# Shaping a minibinder against an SRPBCC family protein

The target is an SRPBCC family protein from Actinomycetota, possibly a single domain of it. Nothing here is measured: all structures and binding effects are predictions.

Target sequence: MFVHYYTHVPLNISEVEKRLDRVKNRLGDMADVAYREGEQLRSKVSPWVEGFAKEVEMEIGTAEIHRTGIAYPMKWTATGAEVLFPQLNADLLLAHVGQDMTRISVQGTYKPPLGVVGRIADRVILGRFAEATIRNWVDRLAEALMDESLFTNEAGE

Starting binder: SNGLSLEEQIAELDRIVQGYVAQLQQIGAENPDPEDPDVKRRDQAIIRKIVAVQARIRALHRALQ

Predicted structure:
């Protein structure tokens, strides 16, 4: 397991599921922002390598109900990406922690782009980039889920 | 703060969150009735602490950027 990040929101798991469906069309934009923030961190570590401005495609699958919670399979790829952005195959996991507390986590693996070989430093840099990207995305998702203004207007006001 | 790196501060706050989560789980195991007002009250007190600590973690992560 190469990447794992979690946070908690003060909502029951049913409410989190409903809110997630409401922000489903924003998940890709959040991934794109999180990618750019991870690239900024990567550039501090390896300033001699220029990153290109690329878009991130994120696919999220149908919810799978588990005994411990709900899993959404997800995949992240950069379009037109350089060899520095790994392919991420992960699950977005919702877990019941208490009556009004849900754990939100992303757990998955990353794979170096095809043709990246051999250098341990490149794997560490890619790992830190993937971790920063996932952290930023999960934190942004949690903030969106807790932002009541996004959900109080659903009645068409 | 007192000589801890930002990463070390985040790790300490994460341990604190894990402790509060364990307290939530223990309350549920001792009294599994989700409608008990005492259980609800105790849960909410711990939930507020978790939310506060996680807000601090997010702020520290932003400072690393």
């Amino acid at each position: 397991m190469f990447v794992h990040y979690y946070t908690h929101v003060p909502l029951n798991i049913s409410e989190v599921e409903k809110r997630l469906d409401r922000v489903k069309n924003r998940l890709g934009d959040m991934a794109d922002v999180a990618y750019r923030e991870g690239e900024q961190l990567r550039s501090k570590v390896s300033p001699w390598v220029e990153g290109f401005a690329k878009e991130v495609e994120m696919e999220i699958g149908t919810a799978e109900i588990h005994r411990t919670g709900i899993a959404y399979p997800m995949k992240w790829t950069a379009t037109g990406a350089e060899v520095l952005f790994p392919q991420l195959n992960a699950d977005l996991l919702l877990a019941h922690v208490g009556q009004d507390m849900t754990r939100i986590s992303v757990q998955g693996t990353y794979k170096p782009p095809l043709g990246v070989v051999g250098r341990i430093a490149d794997r560490v840099i890619l790992g830190r980039f993937a971790e920063a990207t996932i952290r930023n995305w999960v934190d942004r998702l949690a903030e969106a889920l807790m932002d009541e203004s996004l959900f109080t207007n659903e009645a068409g006001e | 703060s007192n000589g801890l790196s930002l990463e070390e501060q985040i790790a300490e706050l994460d341990r604190i969150v894990q402790g509060y989560v364990a307290q939530l789980q223990q309350i549920g195991a001792e009294n599994p009735d989700p409608e008990d007002p005492d259980v609800k009250r105790r849960d909410q007190a711990i939930i507020r602490k978790i939310v506060a600590v996680q807000a601090r973690i997010r702020a520290l992560h932003r400072a690393l950027q």

The 65-residue binder lays two helices across the target's strands. On helix 1, D14 and Q18 hydrogen-bond to target Y6, while V21 and L24 rest against target H8, V97 and M101. Helix 2 runs from the target's P10 and D100, past T7 and H8, to a target helix carrying R135 and D139.

Every mutation is in the binder. Each variant is made from, and compared with, the baseline, meaning the best design so far.

## 1. P34T + K40S

P34, in the loop between the helices, touches target Q99 and hydrogen-bonds to it through the backbone. K40, on helix 2, has no stable partner. After these mutations, how well does the binder bind?

Prediction: Probably far less well. No reliable bound arrangement emerges. Proline may help hold the loop's shape, though K40S could also contribute.

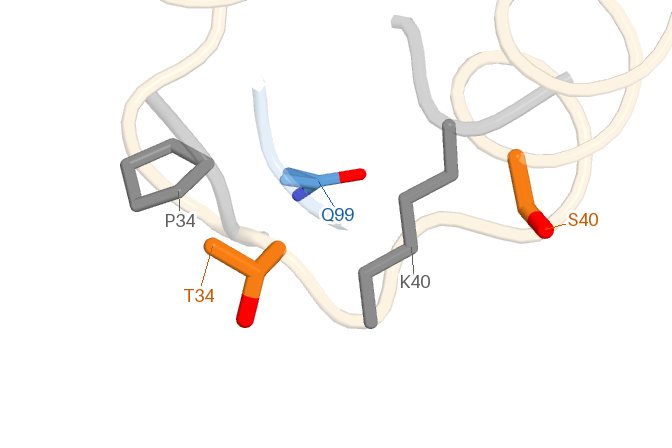
P34T + K40S near target Q99, with old side chains gray, new ones orange and target residues blue. Only one of the repeated predictions is pictured each time, with dashes for its possible hydrogen bonds; the discussion ignores those that don't recur across predictions.

## 2. G28E + H61R

G28, on helix 1, makes no lasting contact. H61, on helix 2, lies against target Y5 and R135. Would this pair make binding worse or better?

Prediction: Much better, and this becomes the baseline. E28 touches and hydrogen-bonds to target H96. R61 leans on target R135 despite their shared positive charge. Glutamate plausibly extends the interface and steadies the helix better than glycine, but neither mutation can be credited alone.

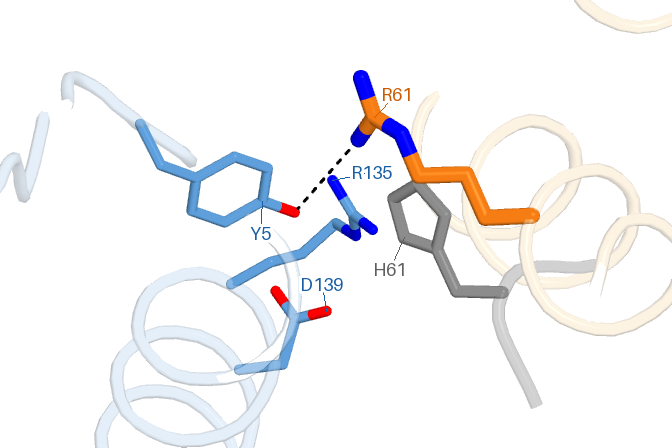
H61R beside target Y5, R135 and D139.

## 3. I50P + R58P

Both sit in helix 2. I50 contacts target H8 and M101, while R58 hydrogen-bonds to target T7 and forms a salt bridge with D139. Is this variant at least as good as the baseline?

Prediction: No, it falls short. The prolines only graze target M101 and D139. Despite new contacts elsewhere, such as binder V51 with target M146, lost side-chain interactions and helix strain probably dominate.

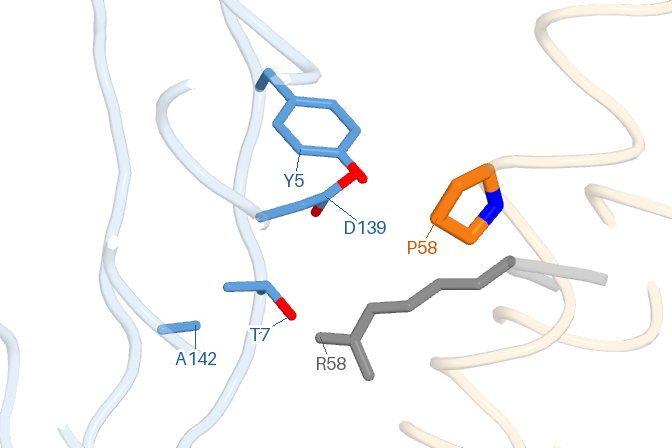
R58P with target Y5, T7, D139 and A142.

## 4. L24E + P34S

L24, on helix 1, rests on target M101, and loop residue P34 on target Q99. Is this pair likely to hurt the interaction?

Prediction: Yes, badly. The binder has no dependable placement. A charged carboxylate probably suits the greasy methionine poorly, and serine may loosen the loop.

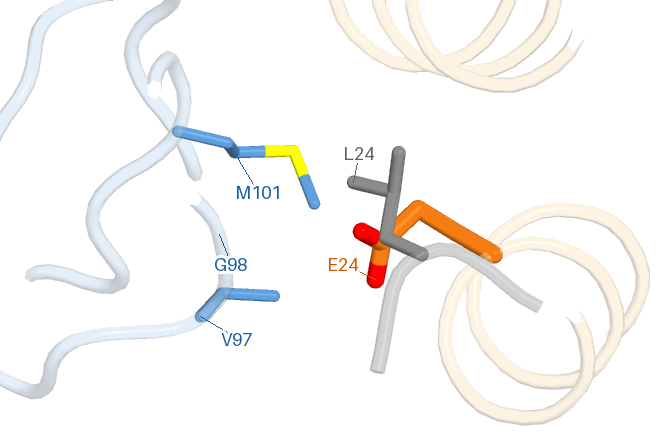
L24E near target V97, G98 and M101.

## 5. L24W + Q25N

On helix 1, L24 meets target M101 and Q25 brushes target V97. Could these mutations boost binding?

Prediction: No, they likely reduce it sharply. No convincing complex forms. Tryptophan is hydrophobic but may be too bulky here, and asparagine shortens the neighboring side chain's reach.

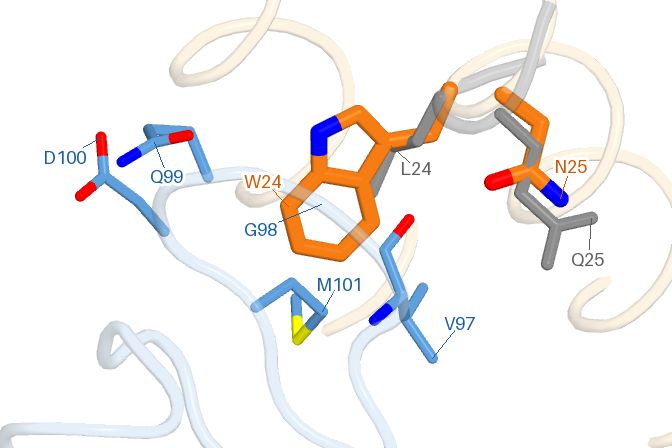
L24W + Q25N laid onto the baseline's pose, near target V97 to M101.

## 6. V21L + I50L

V21 contacts target H8 and V97 from helix 1, and I50 contacts target H8 and M101 from helix 2. How well does the binder bind with leucine at both?

Prediction: Probably far less well. L21 keeps both partners, L50 keeps only M101, and binder Q25 gains a hydrogen bond to target V97's backbone. These modest shifts do not explain so large a drop.

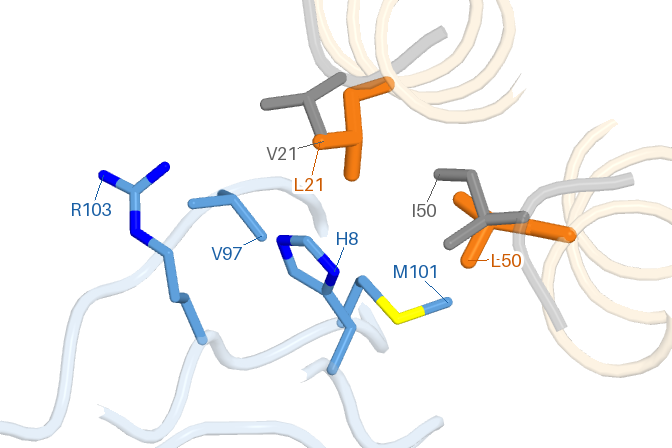
V21L + I50L among target H8, V97, M101 and R103.

## 7. V51A + Q54K

On helix 2, V51 grazes target P10. Q54 hydrogen-bonds to target T7 and to H8, including its backbone. Would binding become worse or better?

Prediction: Much worse. The binder's position becomes uncertain. Glutamine's amide both donates and accepts hydrogen bonds, whereas lysine only donates, so the network probably cannot survive.

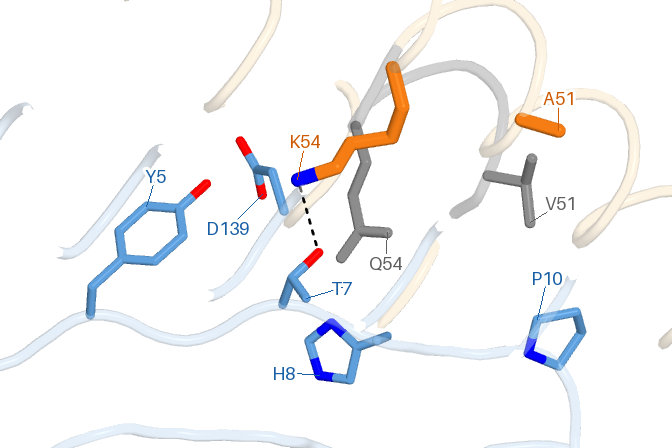
V51A + Q54K near target Y5, T7, H8, P10 and D139.

## 8. R58H + Q65Y

R58 links helix 2 to target T7 and D139. Q65, the binder's last residue, touches target L41. Does this variant clear the bar set by the baseline?

Prediction: No, it falls far short, with no trustworthy binding geometry. Histidine is shorter than arginine and mostly neutral, so it probably forfeits the salt bridge. The tyrosine's share is unknown.

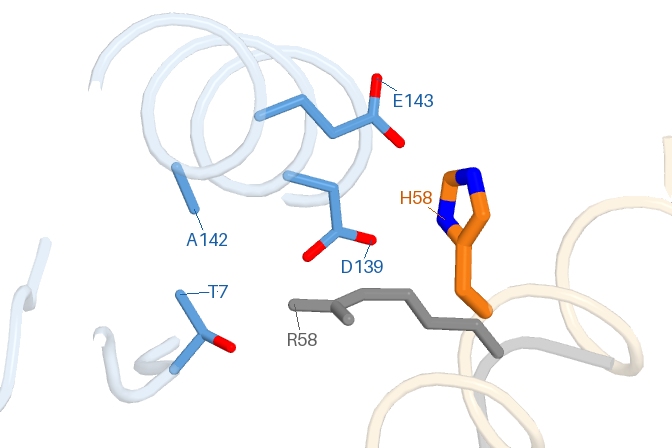
R58H with target T7, D139, A142 and E143.

## 9. P34R + R61V

P34 touches target Q99 from the loop, and R61 touches target R135 from helix 2. Is the interaction likely to suffer?

Prediction: Yes. Both replacements keep those partners, but binder Q54 loses a hydrogen bond to target H8, and binder E28 trades its bond to target H96 for contacts with G98 and Q99. Removing the neighboring positive charge at 61 brings no net gain in this pair, perhaps because valine fits a helix poorly.

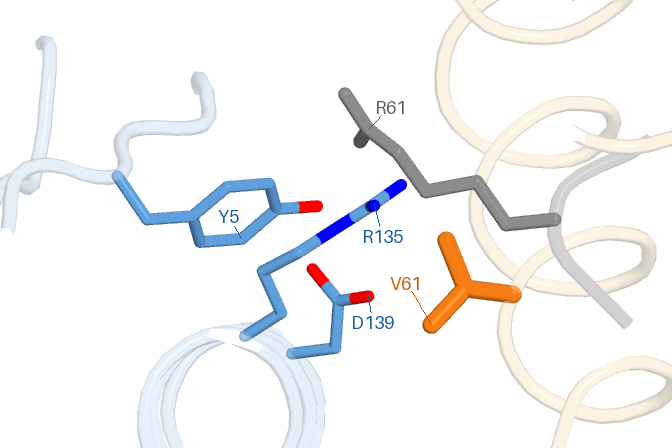
R61V beside target Y5, R135 and D139.

## 10. L24V + R58E

L24 covers target M101, while R58 pairs with target D139 and bonds to T7. Could this combination strengthen binding?

Prediction: No, it likely weakens it greatly. No credible docking remains. Glutamate would face the negative D139, and valine may be too short to reach M101.

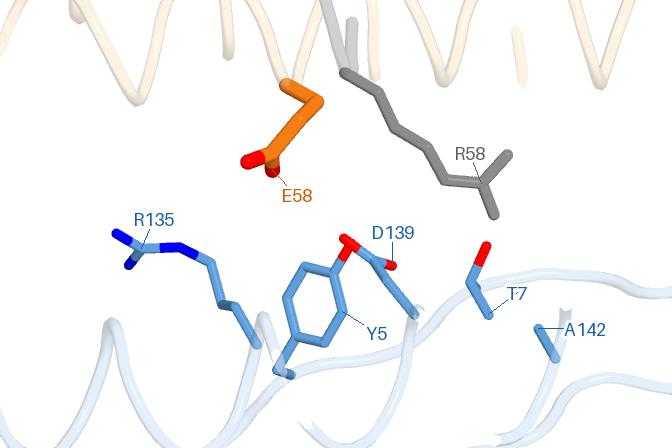
R58E near target Y5, T7, R135, D139 and A142.

## 11. V21I + L24K

V21 meets target H8 and V97, and L24, one helical turn along, meets target M101. How well does this variant bind?

Prediction: Probably far less well. I21 retains only H8, and K24 leaves M101 to hydrogen-bond with target Q99's backbone. Binder D14 and E28 lose their hydrogen bonds, although binder R62 gains a salt bridge to target E143. The new polar contacts apparently cannot replace hydrophobic packing.

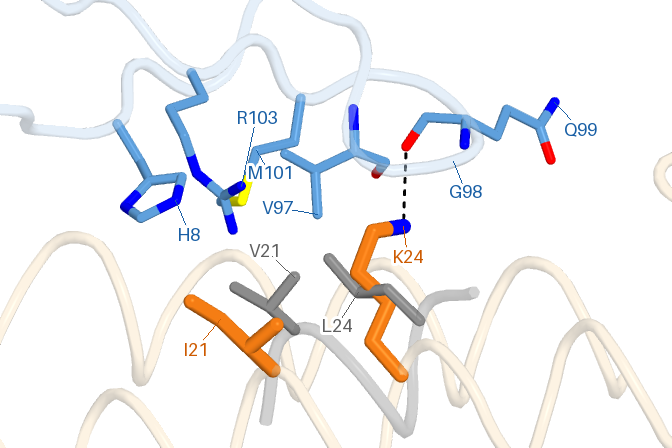
V21I + L24K with target H8, V97, G98, Q99, M101 and R103.

## 12. R58P + R61M

These helix 2 arginines engage the target, R58 at T7 and D139 and R61 at R135. Would replacing both make binding worse or better?

Prediction: Much worse. The complex cannot be placed reliably. Proline removes the salt bridge and may distort the helix. Since the earlier R58P variant fared less badly, the accompanying mutations probably matter too.

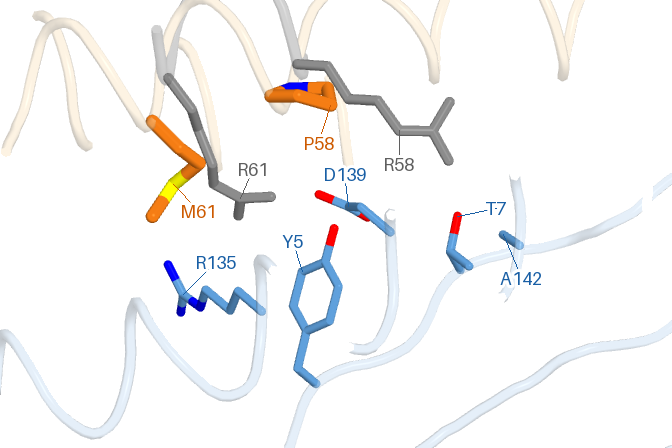
R58P + R61M near target Y5, T7, R135, D139 and A142.

## 13. V51L + Q54L

V51 lightly touches target P10, and Q54 bonds to target T7 and H8. Does this more hydrophobic helix 2 at least match the baseline?

Prediction: No, it falls far short, without a clear binding mode. Leucine's side chain cannot hydrogen-bond, which again suggests a need for Q54's amide, though position 51 changes both times.

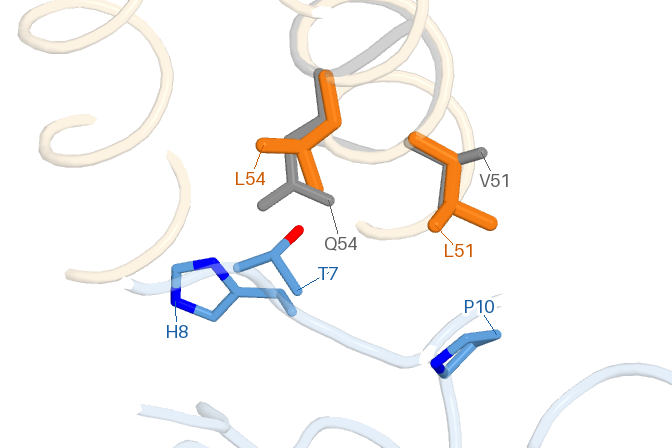
V51L + Q54L beside target T7, H8 and P10.

## 14. Q18I + I27L

On helix 1, Q18 only brushes target Y6 in the baseline, and I27 has no steady partner. Is this pair likely to hurt the interaction?

Prediction: No, it should help, and it becomes the baseline. I18 still only brushes Y6, and L27 stays off the target. Binder E28 moves from target H96 to G98 and Q99, bonding to Q99's backbone, while binder P34 leaves Q99. A similar E28 shift accompanies a loss in variant 9, so the contacts do not explain the gain.

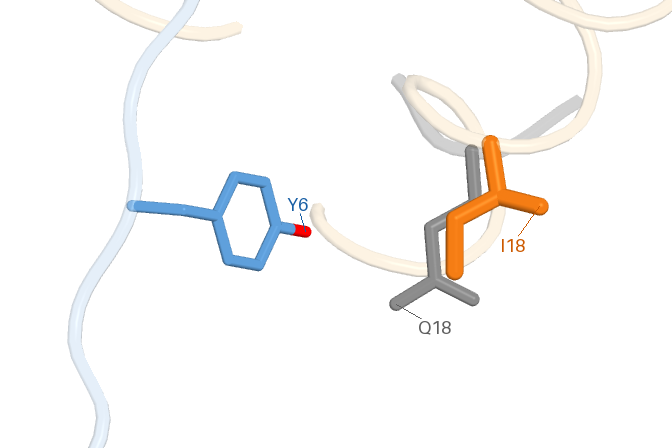
Q18I next to target Y6.

## 15. E7W + I47D

E7, early in helix 1, makes no consistent contact. I47, on helix 2, nestles against target P10, D100 and M101. Could these mutations boost binding?

Prediction: No, they likely reduce it severely. No well-defined complex results. Aspartate probably disrupts a hydrophobic contact and repels D100.

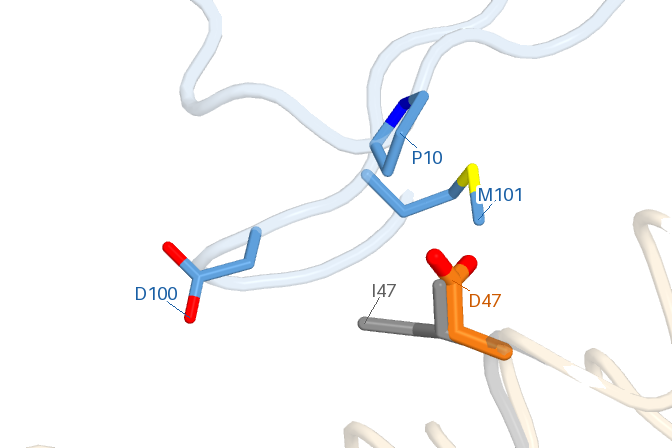
I47D laid onto the baseline's pose, near target P10, D100 and M101.

## 16. E7S + D14W

On helix 1, E7 has no regular partner and D14 now just grazes target Y6. How well does the binder bind after both changes?

Prediction: Probably far less well. S7 stays clear, while W14 spreads over target Y5, Y6 and T7. The added contact leaves the loss unexplained, though losing two acidic residues might matter.

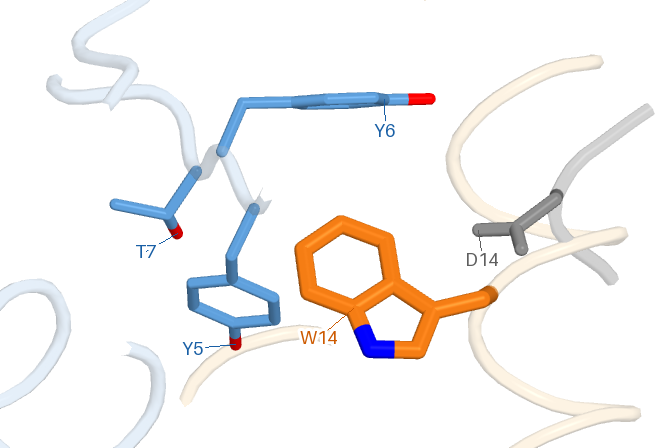
D14W against target Y5, Y6 and T7.

## 17. E28A + R61K

E28 touches target G98 and Q99 and bonds to Q99's backbone. R61 lies against target Y5 and R135, now hydrogen-bonding to Y5. Would binding become worse or better?

Prediction: Much worse. The binder finds no reliable seat. Alanine cannot make E28's side-chain bond, and lysine keeps arginine's charge but lacks its flat guanidinium group. Either loss could be responsible.

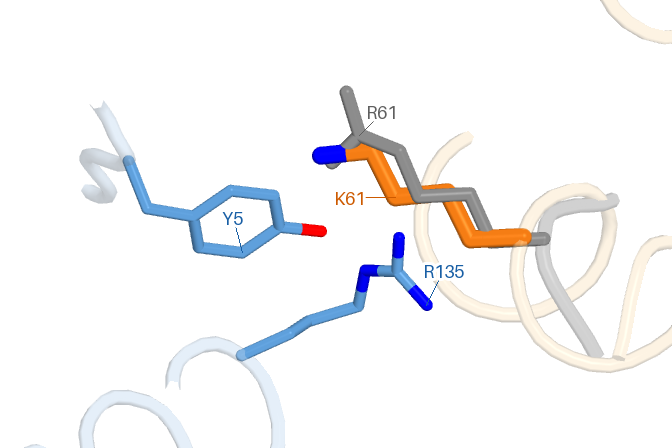
R61K laid onto the baseline's pose, beside target Y5 and R135.

## What this target wants

The best design is variant 14, carrying Q18I + I27L + G28E + H61R. It is predicted to bind far better than the starting design, with a confidently modelled interface.

Final binder: SNGLSLEEQIAELDRIVIGYVAQLQQLEAENPDPEDPDVKRRDQAIIRKIVAVQARIRALRRALQ

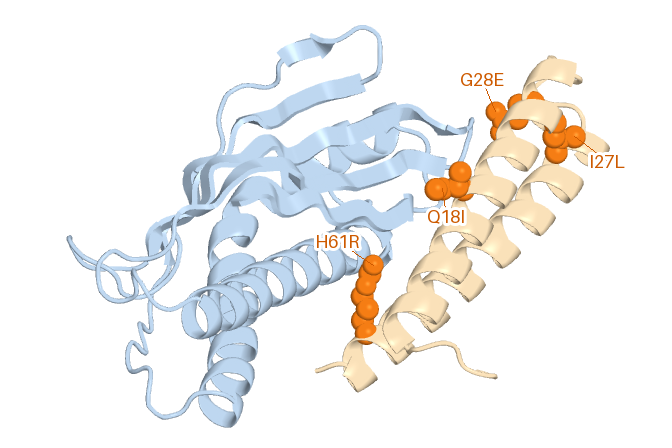
The final complex, with the target pale blue, the binder pale orange and side chains that differ from the start as orange spheres.

Because the mutations come in pairs, single-position preferences are inferences. The predictions favor a closely fitted hydrophobic patch: binder L24, I47 and I50 around target M101, with binder V21 on target H8 and V97. Even conservative swaps here occur in variants that fare poorly.

Around that patch, they favor polar side chains with reach. Binder Q54 offers an amide to target T7 and H8, while binder Q25 and E28 bond to the target backbone at V97 and Q99. Arginine is favored at binder position 58, by target D139, and at 61, against target Y5 and R135.

The predictions argue against charge at binder positions 24 and 47, resizing L24, glutamate at 58, prolines within helix 2 and replacing the loop's P34. Extra contact alone, as with W14, does not ensure better predicted binding.